Mutating a minibinder against a putative transcriptional regulator from Mycobacteriales

The target, a putative transcriptional regulator from Mycobacteriales, had this sequence: MSVARWGSLDWDTYAYSFGHRLLVIRKERGYSQEQLAERSGMHRNQISNLERGTSNREPFVSDPQLSTVYRLARALDVPPAYLLPDLEQHVRPRSTEQASSDSLSVVEVRLRDDLEFLRRP

The starting binder, 94 residues long, was: HRRRRRRAEELREALLAELDALAEEQGASPPVAADARRILRLALDDLEGGVDGRPYFQHHRLVLEEVDDGPEARTERALNEHAERAYERARRAQ

Predicted complex (target, then binder):
């Protein structure tokens, strides 16, 4: 795979982190992939691919447009930042959310806490 | 040590080649084959750097819980199970 497409980024690690966040938030909202697809105006297969971090086009890694992120965030009723990995630190070549099983668990707990906070008056 | 590093690199390439062969044998679509290979490669790269590579497999299992059972889903599961076993073989060899 050509590194030139994404510069110095190991983009696949970010695609996996995005997909993980999308999956967690969707499940916390109680939506199936089909329900989220309907709410966001997308096909279910697009939701499935985003959560996998894959694409049907070479190089087979998902790379959603920014407008896609905003459409998903609106459908999920969350700030778009919740879908974006590694926001609170300098961008590294690889997503730090994929660094360990503990990192994935921390992200899941953090997202659940953030979603609970949004419900507070 | 150069000899140990060369052996580790040889094992890595052999494991990726085994996965590629299984993907071809199973008739995996290009996206499915590419994803399984990418997951194993990333996990092995992390392992070489002293980082746990299991998160990629954990995430993929969560994704697979969402899909209907079918030929492509069964192929995808088989590749990921093989990839995870390959990763564990590499981890134990260290």

The binder's second helix lay across the target's Asp12, Tyr16 and Phe60, while its third ran past the target's Leu23 and Arg52 toward Arg26 and Lys27. Every structure and outcome here came from computer prediction, with nothing measured at the bench. Each mutant was built on, and compared with, the best design so far, the incumbent.

The first mutant, Val67→Thr, was predicted to be beneficial. In the loop after the third helix, valine had only grazed the target's Arg44 and Arg52. Threonine, similar in size but bearing a hydroxyl, hydrogen-bonded to Arg52, which probably explained the gain. It was kept.

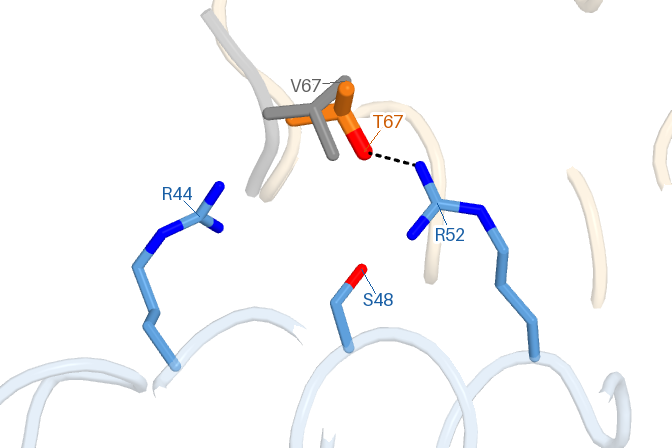
Val67→Thr near the target's Arg44 and Arg52, with the old side chain gray, the new one orange and target residues blue. Only one of the repeated predictions is pictured each time, with dashes for its possible hydrogen bonds; the text counts only contacts that most of the models share.

Leu42→Met with Glu66→Asp ranked worse. Methionine, in the second helix, packed on the target's Asp12, Thr13 and Tyr16 as leucine had. Aspartate, in the third, kept the salt bridges to the target's Arg26 and Lys27 and touched Gln33, but sat near the like-charged Glu51. The binder's Arg38 also slipped off Tyr16. Neither mutation could be blamed individually.

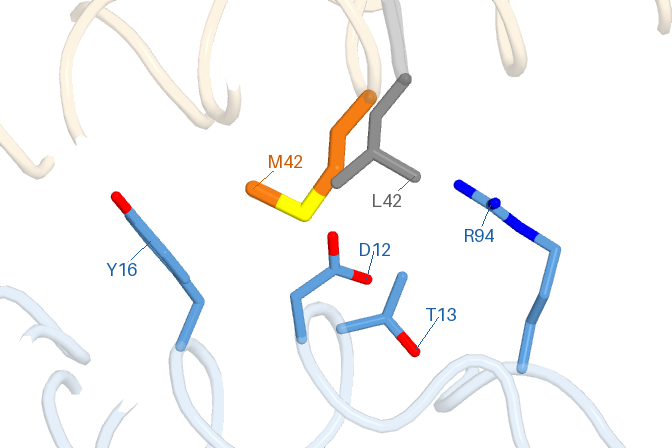
Leu42→Met with the target's Asp12, Thr13 and Tyr16.

Tyr56→Asp was predicted to impair binding. From the third helix, tyrosine had packed on the target's Thr13, Tyr16 and Gln98 and hydrogen-bonded to Arg94. Aspartate merely brushed Gln98, apparently too short and polar to replace the ring.

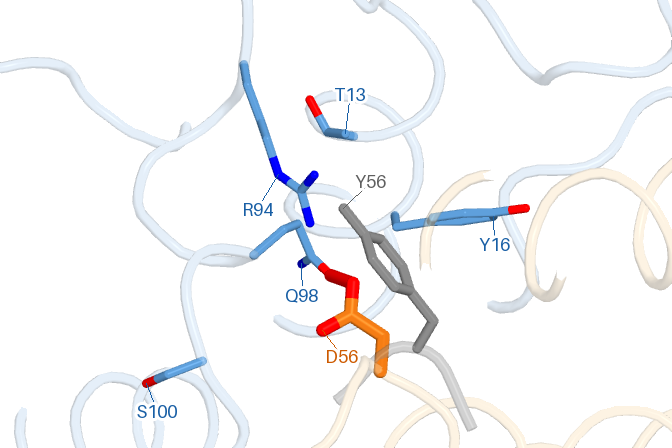
Tyr56→Asp with the target's Tyr16, Arg94 and Gln98.

With Pro31→Lys and Glu66→Asp, the modelled interface improved. Early in the second helix, proline had rested on the target's Asn56 and Phe60. The longer lysine hydrogen-bonded to Asn49 and Asn56 and lay along Thr54, Ser55 and Phe60. Asp66 again held its salt bridges. Lysine seemed the likelier contributor, though it was never tested alone, and both mutations entered the incumbent.

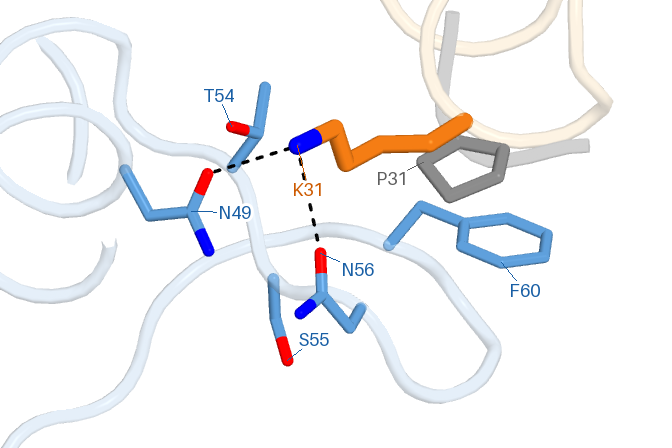
Pro31→Lys with the target's Asn49, Asn56 and Phe60.

Next door, Pro30→Val was predicted to be harmful. Proline had packed on the target's Phe60, whereas valine found no lasting partner, and the binder's Lys31 lost its bond to Asn56 while gaining one to Thr54. Proline's rigid ring may have held this end of the helix in place.

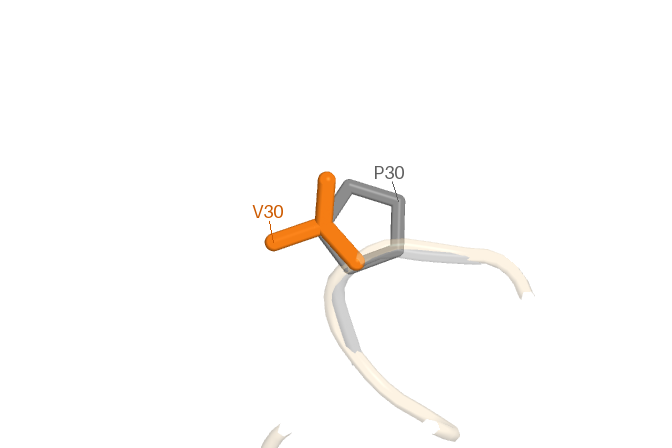
Pro30→Val, with the old binder laid onto the new pose and no target residue near enough to draw.

Arg38→Glu with Leu42→Ala ranked far worse. Arginine had formed a salt bridge with the target's Asp12 and a hydrogen bond to the backbone of Pro59, and both original residues had packed on Asp12 and Tyr16. The mutant could not be placed reliably on the target. Charge repulsion and lost packing were both plausible causes.

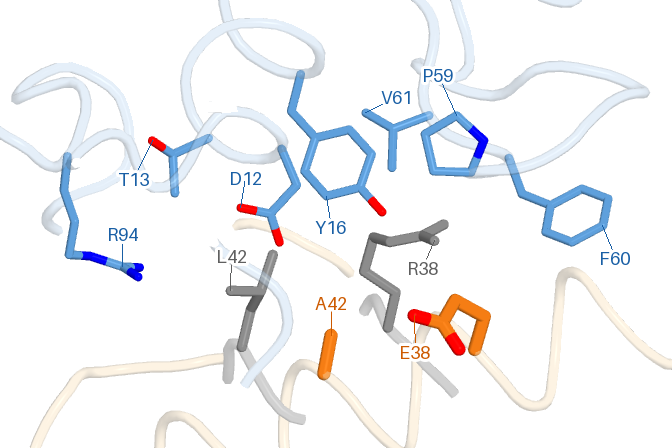
Arg38→Glu and Leu42→Ala with the target's Asp12, Tyr16 and Pro59.

Ile39→Pro with Leu62→Phe was predicted to be strongly deleterious. Isoleucine had packed on the target's Tyr16, which proline hardly reached, and the binder's Asp35 lost its bond to that tyrosine. In the third helix, phenylalanine kept leucine's contact with the target's Leu23 and added His20. A proline distorting the middle of the second helix was the natural suspect, but the bulkier ring could not be cleared.

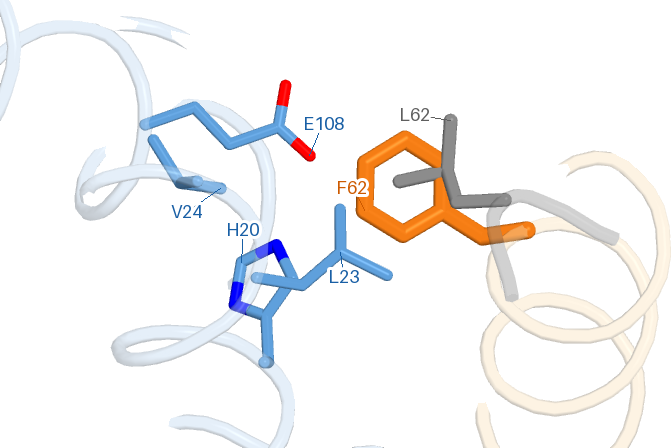
Leu62→Phe with the target's His20 and Leu23.

Under Asp35→Glu and Asp52→Ile, the modelled interface deteriorated sharply. At position 35 in the second helix, glutamate traded a hydrogen bond to the target's Tyr16 for a salt bridge with its Arg52. Binder position 52, in a loop, only skimmed the target around Ala99 before and after. The binder's His59 and Val63 each lost a contact, but these shifts did not readily explain so large a drop.

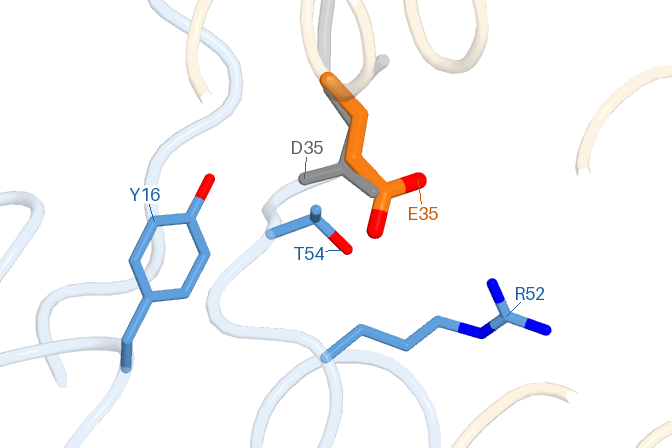
Asp35→Glu with the target's Tyr16, Arg52 and Thr54.

Asp35→Leu was predicted to be helpful and was carried forward. Leucine gave up the target's Tyr16 and Thr54 to pack on its Arg52, so the hydrogen bond to Tyr16 was evidently dispensable. Meanwhile the binder's Arg38 bonded to the backbone of the target's Phe60, and its Asp45 paired with Arg94. A nonpolar side chain may have suited the hydrocarbon stretch of Arg52.

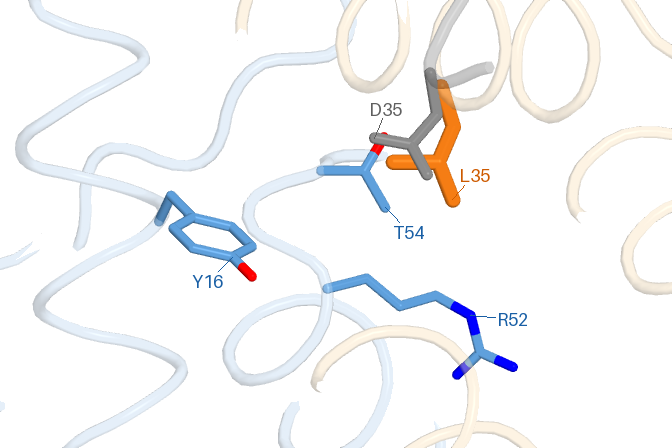
Asp35→Leu with the target's Tyr16, Arg52 and Thr54.

Asp66→Asn ranked far worse. Asparagine still hydrogen-bonded to the target's Arg26 and Lys27, but without a charge it could form neither salt bridge. Attraction to this basic pair appeared to outweigh any repulsion from the target's Glu51.

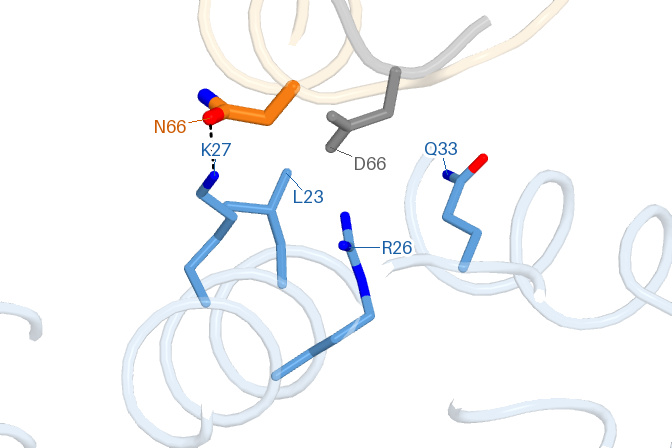
Asp66→Asn with the target's Arg26 and Lys27.

Leu42→Met on its own was predicted to be neutral. Leucine by now touched only the target's Asp12. The flexible methionine added Thr13, but the binder's His59 lost a bond to the target's His20, and the incumbent stayed.

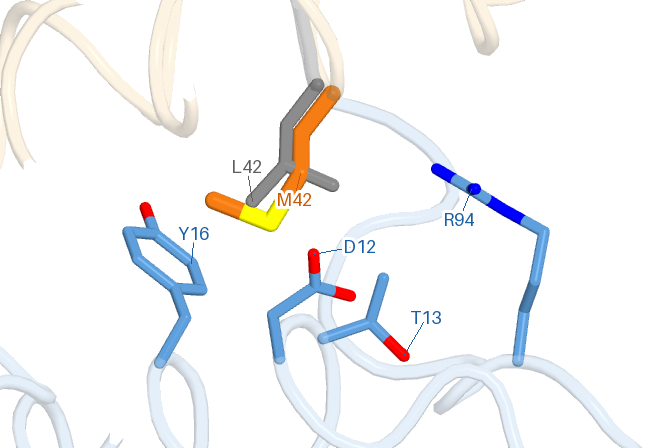
Leu42→Met with the target's Asp12 and Thr13.

Tyr56→Pro was predicted to impair binding severely. Tyrosine's packing on the target's Tyr16 and Gln98 dwindled to a glancing touch, and the binder's Asp45 parted from Arg94. Like aspartate, proline probably failed to fill the space, and it may also have strained the helix.

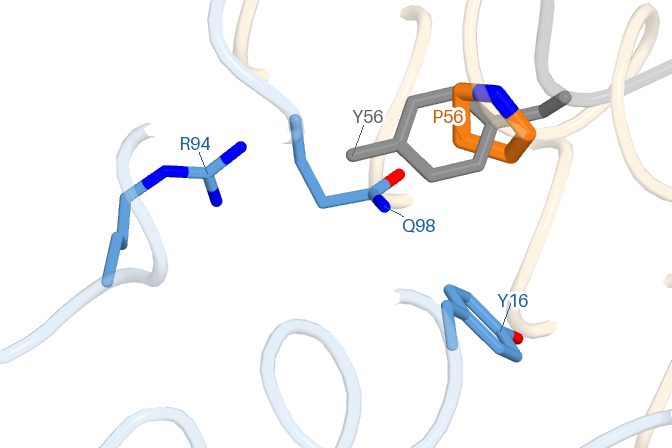
Tyr56→Pro with the target's Tyr16 and Gln98.

Ser29→Thr with Leu42→Met ranked about level with the incumbent. In the loop before the second helix, neither serine nor threonine made lasting contact with the target. Methionine spread from the target's Asp12 onto Thr13 and Tyr16, again without net benefit, and neither mutation was kept.

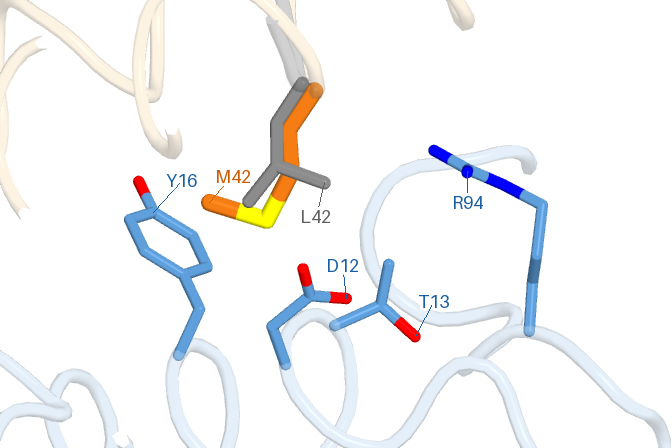
Leu42→Met with the target's Asp12, Thr13 and Tyr16.

Val63→Met was predicted to be deleterious. Valine, in the third helix, had packed on the target's Glu51 and Arg52. Methionine kept both and reached Leu23, while the binder's His59 lost its bond to the target's His20. The neutral mutants had lost that bond too, so the contacts offered no clear explanation.

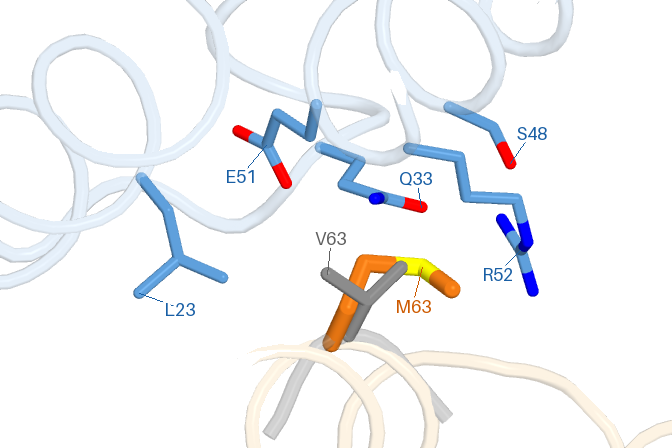
Val63→Met with the target's Leu23, Glu51 and Arg52.

Leu42→Met with His60→Leu was predicted to improve binding and became the incumbent. Methionine again extended leucine's packing to the target's Thr13 and Tyr16, and its backbone bonded to Arg94. In the third helix, histidine had scarcely met the target's Arg52, whereas Leu60 made a backbone hydrogen bond to Tyr16. The binder's Arg41 also paired with the target's Asp10. Since Met42 alone had been neutral, the gain pointed to Leu60 or the combination, perhaps through a subtle repositioning of the helices.

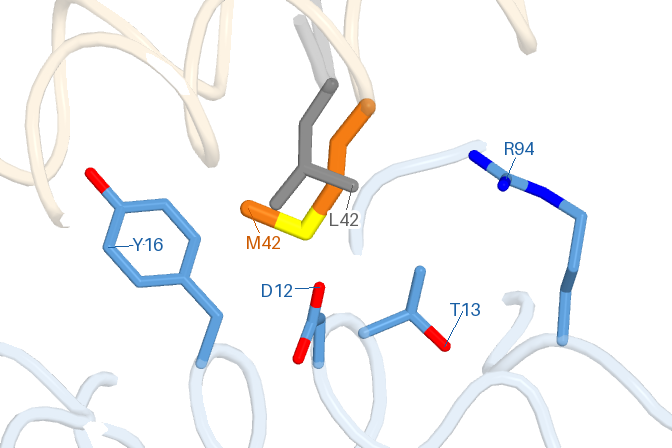
Leu42→Met with the target's Asp12, Thr13, Tyr16 and Arg94.

Tyr56→Phe was predicted to be harmless, with no gain, so tyrosine stayed. Phenylalanine kept the packing on the target's Tyr16 and Gln98 and lost only the hydrogen bond to Arg94. The ring, more than the hydroxyl, seemed to be what this position needed.

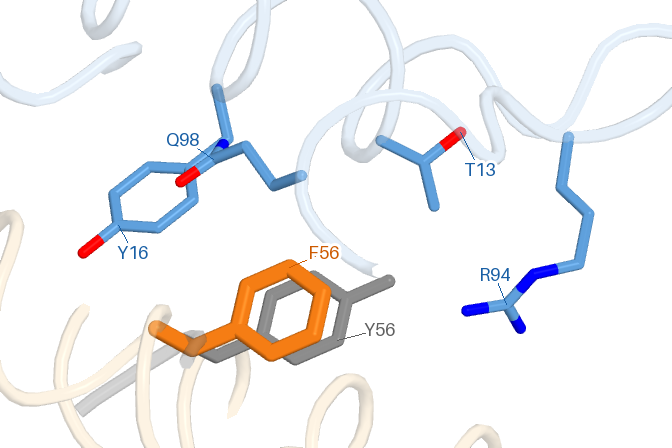
Tyr56→Phe with the target's Tyr16, Arg94 and Gln98.

The best design carried Pro31→Lys, Asp35→Leu, Leu42→Met, His60→Leu, Glu66→Asp and Val67→Thr. It ranked far better than the start, with a confidently predicted interface, and its sequence was: HRRRRRRAEELREALLAELDALAEEQGASPKVAALARRILRMALDDLEGGVDGRPYFQHLRLVLEDTDDGPEARTERALNEHAERAYERARRAQ

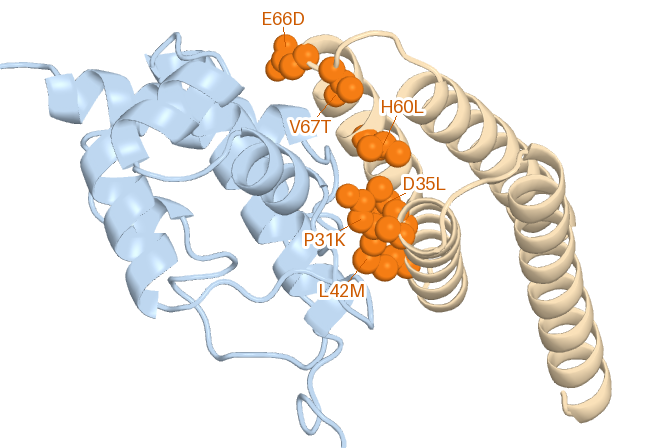
The final complex, with the target pale blue, the binder pale orange and the side chains that differ from the start as orange spheres.

What, then, did the predictions favor against this target? Around the target's Tyr16, they favored an aromatic ring at binder position 56 and leucine or methionine at 42, with Leu60 accompanying Met42. The binder's Arg38, beside the target's Asp12, and its Ile39, on Tyr16, looked worth preserving, although each was only changed alongside another residue. Toward the target's Arg26 and Lys27, they favored a negative charge at binder position 66. Around the target's Arg52, they preferred leucine at 35, the compact valine at 63 and a hydroxyl at 67. Along the target's loop from Asn49 to Phe60, the favored designs had proline at 30 and lysine at 31.

The predictions argued against removing the ring at 56, neutralizing 66 or lengthening 63, and, less cleanly, against acid at 38 or proline at 39. Extra contact alone did not guarantee a better predicted interface.